# Minibinder mutations against a TIGR02444 family protein

The target is a TIGR02444 family protein from Pelagibacterium lacus.

Target sequence: MAMTLWDFALDVYRRPGVSQACLGLQDSAGVDVNVTLYILWRIAVRADQVGPADVEEADAAIAEWRARIVEPLRALRRGLKTGPSPAPNAETATLRGRIQAAEIDAEHIELDTLESLAPPASSGSLPQDEMKSEARKGLELVVRFYAGGALPDTVIGPIATLTEAL

Starting binder: QDEDEELDKEFEELEKKIEEYEKLYEKAKENGGSDSEEAKELKKILEELKREFMMFILTMLYDRAD

This is the structural model for those sequences.
Amino acid sequence: MAMTLWDFALDVYRRPGVSQACLGLQDSAGVDVNVTLYILWRIAVRADQVGPADVEEADAAIAEWRARIVEPLRALRRGLKTGPSPAPNAETATLRGRIQAAEIDAEHIELDTLESLAPPASSGSLPQDEMKSEARKGLELVVRFYAGGALPDTVIGPIATLTEAL
Amino acid sequence: QDEDEELDKEFEELEKKIEEYEKLYEKAKENGGSDSEEAKELKKILEELKREFMMFILTMLYDRAD
């Protein structure tokens, strides 16, 4: 079978510039990076057709999990860097590490949930130039969804980096 | 700046280690199959390295936004 979304995410993050590009999209347009990876996986691994409804469906499927599990875990982890008393110390740093481990487990669950939305895989693949063109279009859909229809100039570089990395 | 260089080095070292263990795991699968003791042990190590990699990515994406 095709590569899982979790394995795709790990593989793509290892490619030059990808993590920085994901940060750039997040900072510029408020995108959810896991939804981004899901859309790229649909195109690059699955050769699926992707439209605005796919982004909406993906976000809807994980929005409550993100808000009620992932984001609170992240807030706890980030807060423990500086306080409250008795944090930070060696013992609370150990606790912070365990919360980070829980956060990554929650991210993995989120990616598995997104993967479960995908239709049955098609039996084709796209030529590389066509795949990269579709990936660019998919990234623009993601940005517009999270940025209220806008495509800020600051996403142009990150989008190019991501499409080139595929 | 100095933290950025240190993180870049840690990222590179982890990537190299994952790549090395991926090669070892593929070799072990060719030699003894996915259910061999060597393949299972290498898969456990590889999964732990990949989890560590994702923890590093989460730190980059969200801790630096503070």
């Amino acid at each position: 079978m095709a590569m899982t979304l979790w394995d795709f995410a790990l593989d793509v993050y290892r490619r030059p510039g990808v993590s920085q590009a994901c940060l750039g999209l997040q900072d510029s347009a408020g995108v959810d990076v896991n939804v981004t990876l899901y859309i790229l996986w649909r195109i690059a691994v699955r050769a699926d057709q992707v439209g605005p409804a796919d982004v909406e469906e993906a976000d809807a499927a994980i929005a409550e999990w993100r808000a009620r599990i992932v984001e609170p875990l992240r807030a706890l982890r980030r807060g423990l860097k500086t306080g409250p008393s008795p944090a930070p110390n060696a013992e609370t740093a150990t606790l912070r590490g365990r919360i980070q481990a829980a956060e990554i487990d929650a991210e993995h669950i989120e990616l598995d949930t997104l993967e479960s939305l995908a239709p049955p895989a098609s039996s084709g693949s796209l030529p590389q130039d066509e795949m990269k063109s579709e990936a660019r279009k998919g990234l623009e859909l993601v940005v517009r969804f999270y940025a209220g229809g806008a495509l800020p100039d600051t996403v142009i570089g990150p989008i190019a980096t991501l499409t080139e990395a595929l | 700046q100095d933290e950025d260089e240190e993180l870049d080095k840690e990222f590179e070292e982890l990537e190299k280690k994952i790549e090395e263990y991926e090669k070892l795991y593929e070799k072990a699968k060719e030699n003894g199959g996915s259910d061999s003791e060597e393949a299972k042990e290498l898969k456990k190590i590889l999964e732990e390295l990949k989890r560590e990699f994702m923890m590093f990515i989460l730190t980059m994406l969200y801790d630096r936004a503070d």

All structures and outcomes here are computed predictions, not experimental measurements.

## Round 1: K50W, R51K, D66Y

In the binder's second helix, K50 rests on the target's L10, and R51 lies against I104 and pairs with D105. The terminal D66 pairs with the target's R78. The variant ranks far lower than the start. It has no reliable pose, so no single mutation can be blamed.

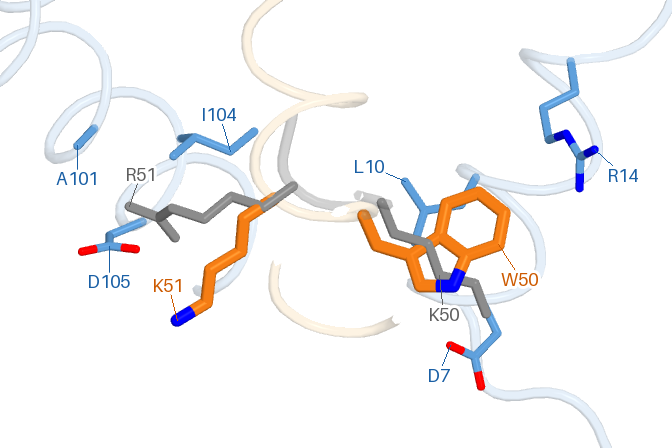
K50W and R51K near target L10, I104 and D105, with old side chains gray, new ones orange and target residues blue. Only one of the repeated predictions is pictured each time, with dashes for its possible hydrogen bonds; a bond that most other predictions lack is treated as absent in the text.

## Round 2: R51I, L61F

R51 forms the salt bridge to target D105, while L61, further along the helix, sits against target Y13, C22 and L23. The predicted effect is strongly negative. The binding mode is unresolved, but lost charge or crowding by phenylalanine could be responsible.

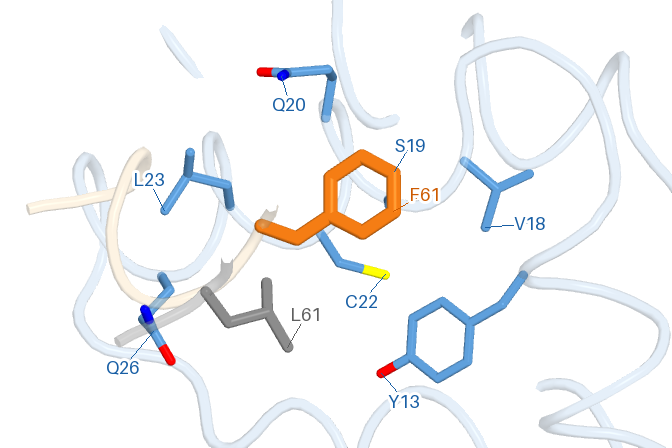
L61F, overlaid on the earlier pose, near target Y13, C22 and L23.

## Round 3: F53E, A65V

F53 covers target L10, Y13 and R14, and A65 in the tail grazes R78. This pair ranks much lower. No dependable pose emerges, plausibly because a carboxylate replaces a ring on a largely nonpolar patch.

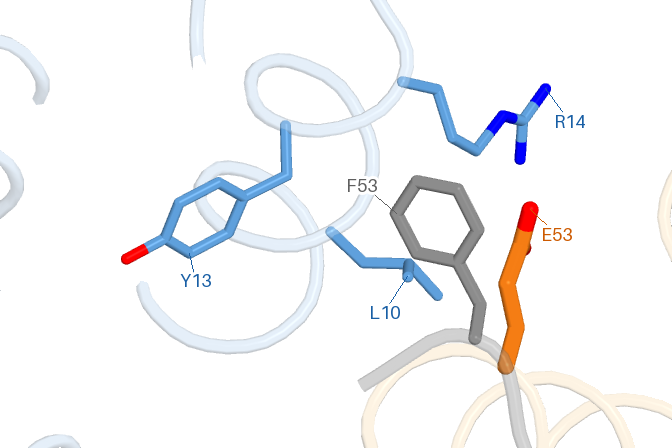
F53E beside target L10, Y13 and R14.

## Round 4: M54Q, Y62P, D63Q

M54 nestles among target W6, L10, Y13 and I104. Y62 contacts target Q26, R74 and R78, and D63 pairs with R77 and R96. The ranking falls far lower, and the placement is uncertain. Glutamine removes hydrophobicity at 54 and charge at 63, while proline may disrupt the helix.

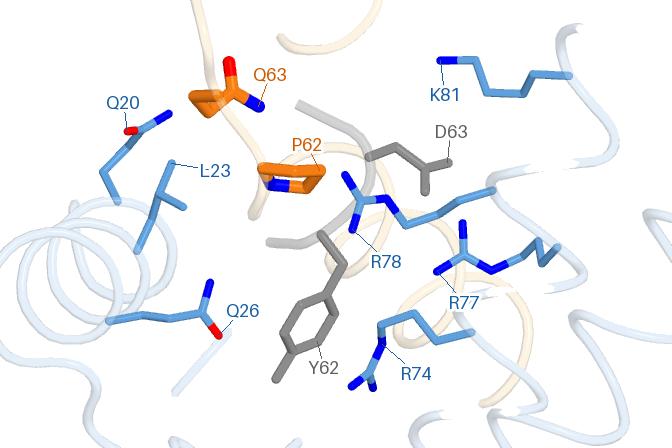
Y62P and D63Q, overlaid on the earlier pose, near target Q26, R74, R77 and R78.

## Round 5: R51Q, I57S, L61M

I57 and L61 both lean on target Y13, and R51 pairs with D105. The predicted effect is sharply negative. The model cannot settle on a complex, perhaps partly because serine offers Y13 little nonpolar surface.

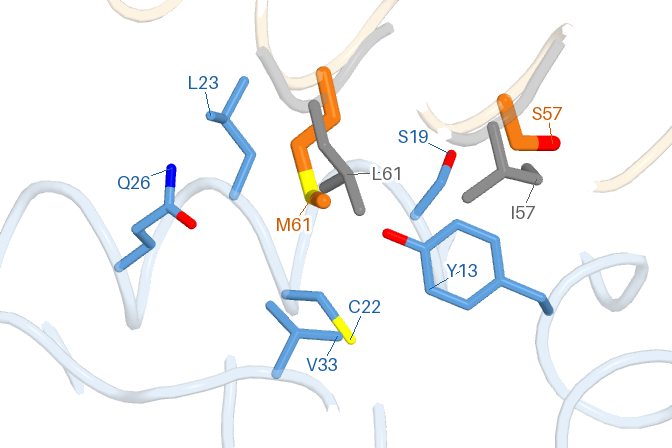
L61M and I57S near target Y13, S19 and L23.

## Round 6: R51L, M54K, L61I

R51 and M54 both touch target I104, and M54 and L61 share Y13. The combination ranks far lower, with no trustworthy pose. A lysine charge in the hydrophobic site around M54 is a likely cost, though it is not tested alone.

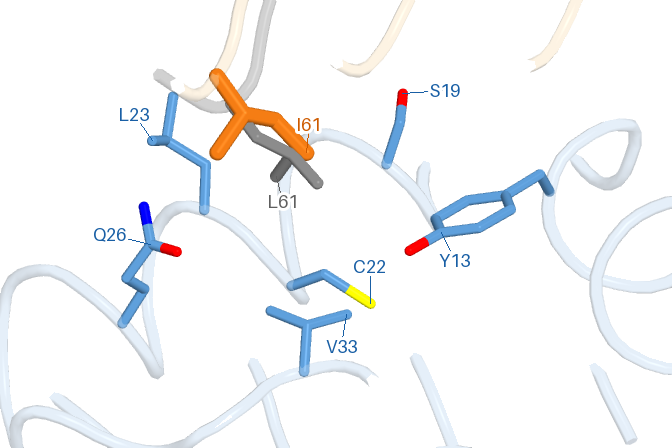
L61I, overlaid on the earlier pose, near target Y13, C22 and L23.

## Round 7: M55I, M60E, L61A

M55 lies on target Q100 and I104, M60 brushes S19, Q20 and L23, and L61 meets Y13, C22 and L23. The predicted effect is heavily negative. The pose is indeterminate, though alanine may leave a gap where leucine sat.

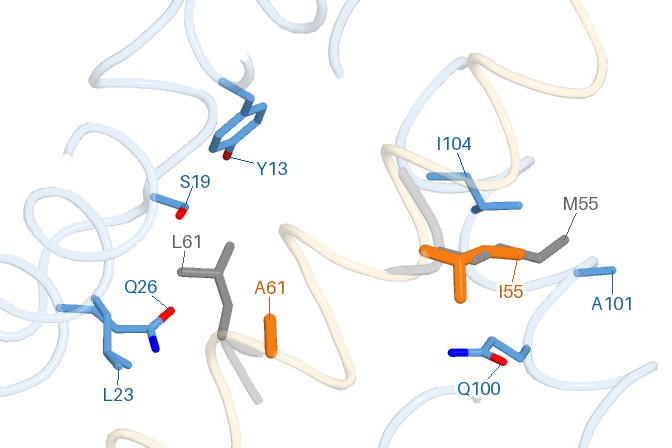
L61A and M55I, overlaid on the earlier pose, near target Y13, L23, Q100 and I104.

## Round 8: F11D, I18Y, D63S

On the first helix, F11 and I18 lightly touch target Y13 and R14, respectively. D63 pairs with target R77 and R96. The design ranks much lower and cannot be placed reliably. Serine gives up the charge pairing, and aspartate at 11 may loosen the binder's own packing.

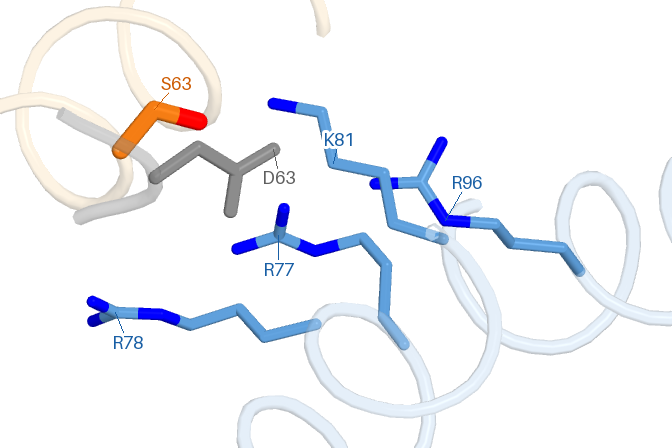
D63S near target R77, R78 and R96.

## Round 9: R51Q, L61T, D63N

R51 and D63 make salt bridges to the target, and L61 contacts its Y13, C22 and L23. The predicted effect is strongly negative. No clear pose results, possibly because neutral amides cannot replace the charges.

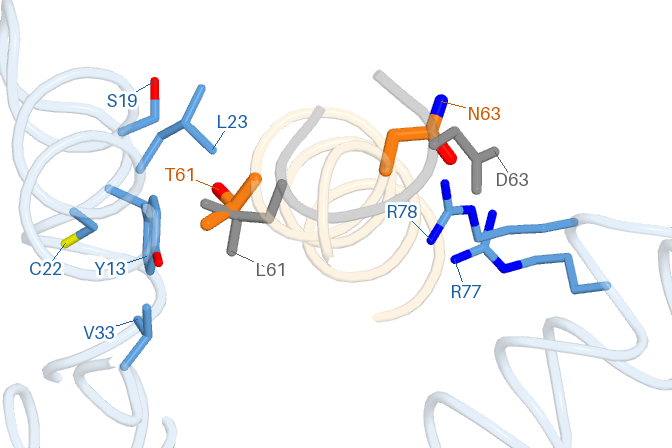
L61T and D63N near target Y13, L23, R77 and R78.

## Round 10: E15Y, F53D, Y62H

E15 and F53 both meet target R14, with F53 also covering L10 and Y13. Y62 hydrogen-bonds to target Q26. This variant ranks lower, and its pose is uncertain. As in round 3, an acid probably suits the patch under F53 poorly.

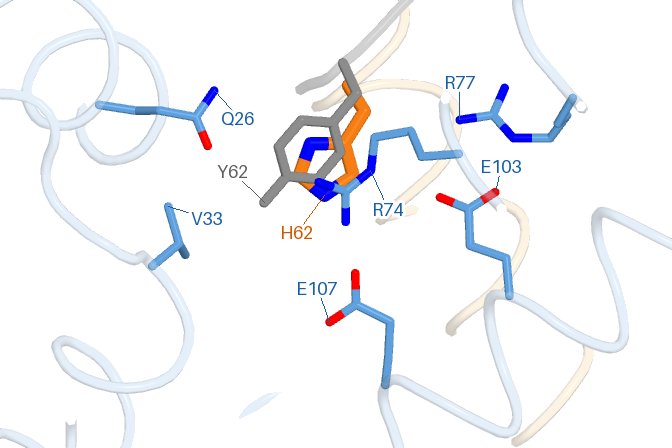
Y62H near target Q26, R74 and E107.

## Round 11: K16A, R51K, L61I

K16 has no stable target contact, R51 pairs with target D105, and L61 sits against Y13, C22 and L23. The predicted effect is positive, and all three mutations carry forward.

I61 now rests on target Y13 and S19, while K51 only grazes W6. Binder I57 gains S19, F11 packs against R14, and E15 forms a salt bridge with R14. Binder L58, Y62 and D63 lose their links to E103, Q26 and R96, respectively. A slight reseating of the binder may explain the gain. R51K and L61I each appeared in lower-ranking variants, so their companions evidently matter.

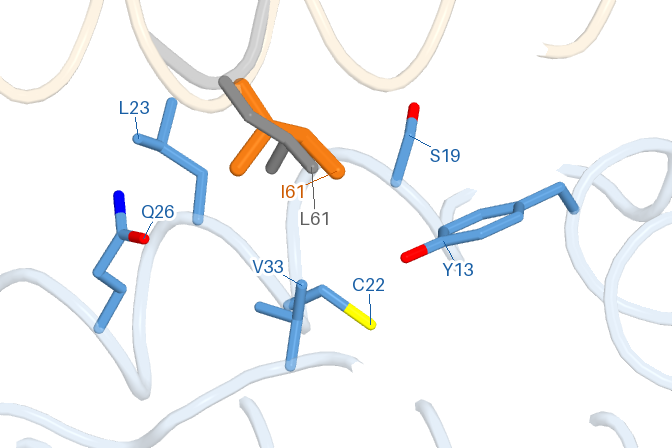
L61I near target Y13, S19 and L23.

## Round 12: K50W, Y62T, A65V

In the best design so far, K50 touches target L10, and Y62 lies against V33 and R74 and hydrogen-bonds to E107. A65 skims target L23, Q26 and D27. The variant ranks far lower, without a credible pose. Tryptophan may be too bulky, and threonine cannot match tyrosine's reach.

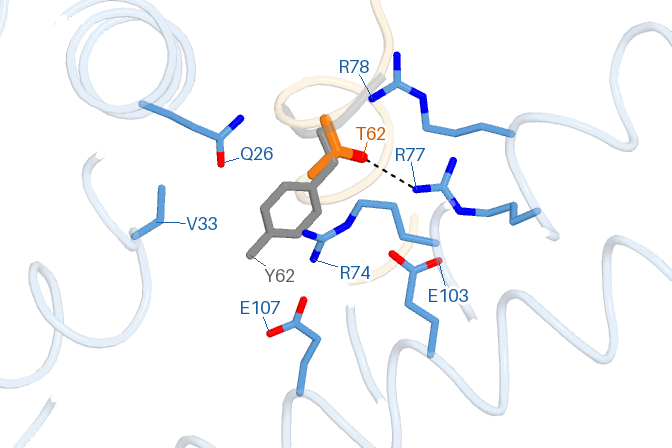
Y62T near target V33, R74 and E107.

## Round 13: M55L, D66G

M55 spans target Q100, A101 and I104, while D66 now has no lasting contact. The predicted effect is negative. L55 keeps only Q100, suggesting that branched leucine covers this surface less well. Binder M54 gains I104, but F53 loses L10, and the hydrogen bonds from T59 to Q100 and Y62 to E107 disappear.

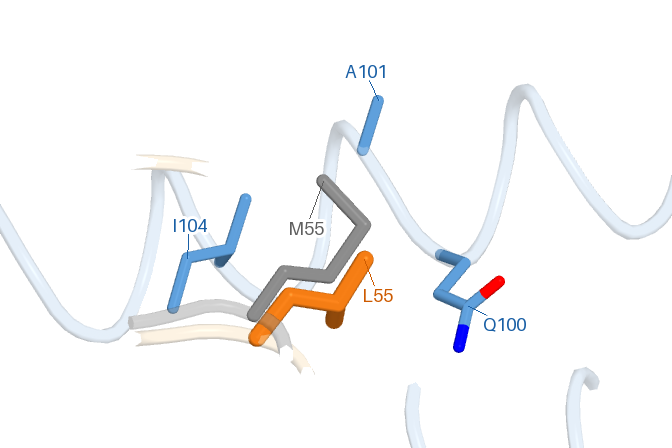
M55L beside target Q100, A101 and I104.

## Round 14: K50L, M55L, D63V

K50 touches target L10, M55 covers Q100, A101 and I104, and D63 now pairs with R77 and R78. The set ranks much lower, and no reliable complex is predicted. Removing the acid beside these arginines probably adds to any cost of M55L.

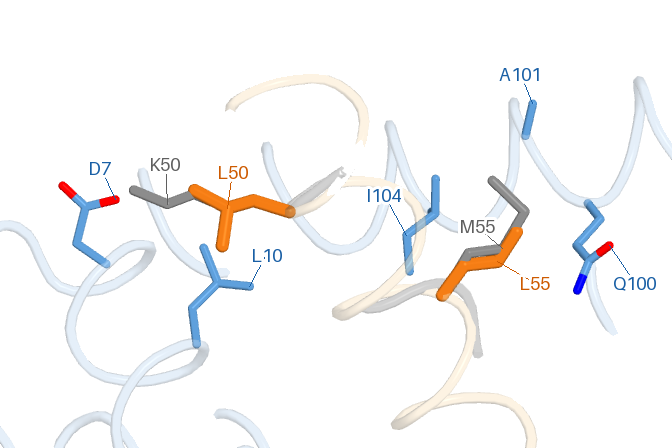
M55L and K50L, overlaid on the earlier pose, near target L10, Q100 and I104.

## Round 15: Y62E, R64I

Y62 contacts target V33, R74 and E107, whereas R64 only brushes L23. The predicted effect is strongly negative. E62 merely grazes R77 and R78, and I64 stays marginal. Binder F11 loses R14, and I57 loses S19. Glutamate probably leaves the ring's space unfilled and may be repelled by E107.

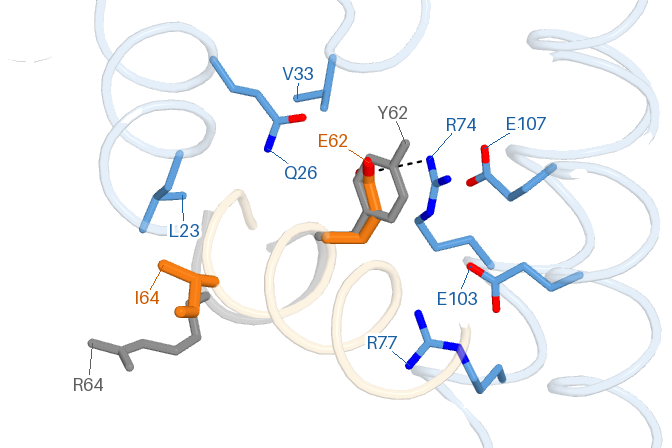
Y62E and R64I near target L23, V33, R74 and E107.

## Round 16: E12D, D66S

Neither E12 on the first helix nor the terminal D66 holds a steady target contact. The pair ranks higher and is kept. D12 stays clear of the target, S66 lightly touches D27, and F53 loses L10. These contacts do not explain the gain well, although removing an acid near D27 could ease repulsion.

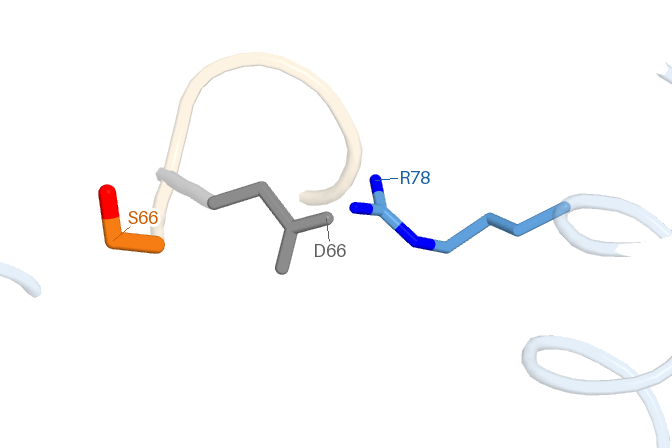
D66S with target R78.

## Round 17: L58Y, Y62N

L58 lies against target Y13, I104 and E107. One turn along, Y62 contacts V33, R74 and E107, and its backbone hydrogen-bonds to R78. The predicted effect is positive, and both mutations join the best design so far.

Y58 keeps leucine's contacts and adds a hydrogen bond to target N34. N62 retains R74 and the backbone bond to R78. Binder F53 regains L10 and M54 gains A9 and I104, while I61 loses S19. The smaller residue at 62 may make room for a ring at 58, though neither mutation is tested alone.

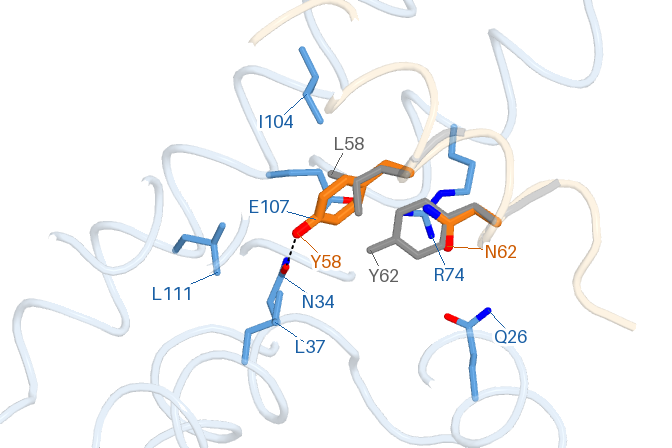
Y62N and L58Y near target N34, R74, I104 and E107.

## Round 18: F11K, Y58K

F11 rests on target Y13 and R14. Y58 sits among Y13, I104 and E107 and hydrogen-bonds to N34. The variant ranks far lower.

K58 hydrogen-bonds to target Y13 and N34 and pairs with E107, but K11 hardly reaches the target. Binder E15 loses its salt bridge to R14, M60 loses S19, and I61 regains S19 but loses its backbone bond to Q26. The new polar contacts apparently cannot offset the lost rings, and K11 may repel R14.

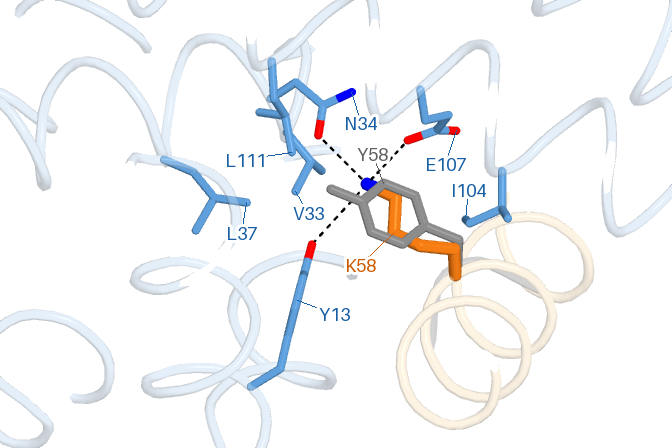
Y58K near target Y13, N34, I104 and E107.

## The final design

The best design overall comes from round 17 and carries E12D, K16A, R51K, L58Y, L61I, Y62N and D66S. It ranks far higher than the start, and its interface is predicted with confidence.

Final sequence: QDEDEELDKEFDELEAKIEEYEKLYEKAKENGGSDSEEAKELKKILEELKKEFMMFIYTMINDRAS

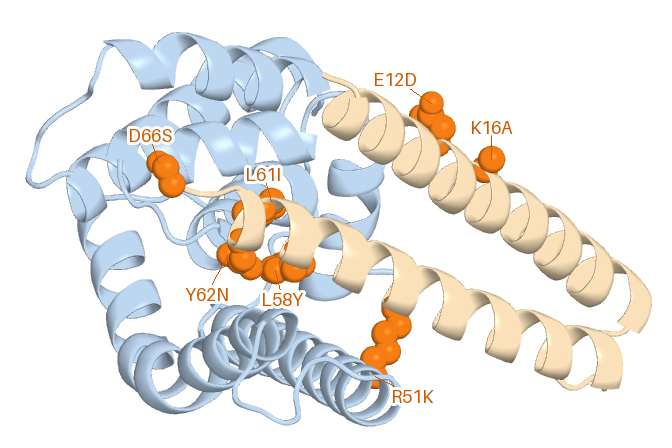
The final complex, with the target pale blue, the binder pale orange and the mutated side chains as orange spheres.

## What this target wants

The predictions favor a nonpolar face on the second helix, with F53, M54, I57 and I61 around target Y13, and methionine at 55 across Q100, A101 and I104. They also favor tyrosine at 58, reaching target N34, when paired with asparagine at 62.

Complementary charges frame this core. Binder E15 and E22 meet target R14, K51 pairs with D105 in the final model, and D63 meets R77 and R78. F11 adds packing against target Y13 and R14.

The predictions disfavor charged or polar replacements at 11, 53, 54 and 57, lysine at 58, hydrophobic replacements for K50, and loss of the charge at 51 or 63. Every variant combines several mutations, so these preferences for individual positions remain inferences.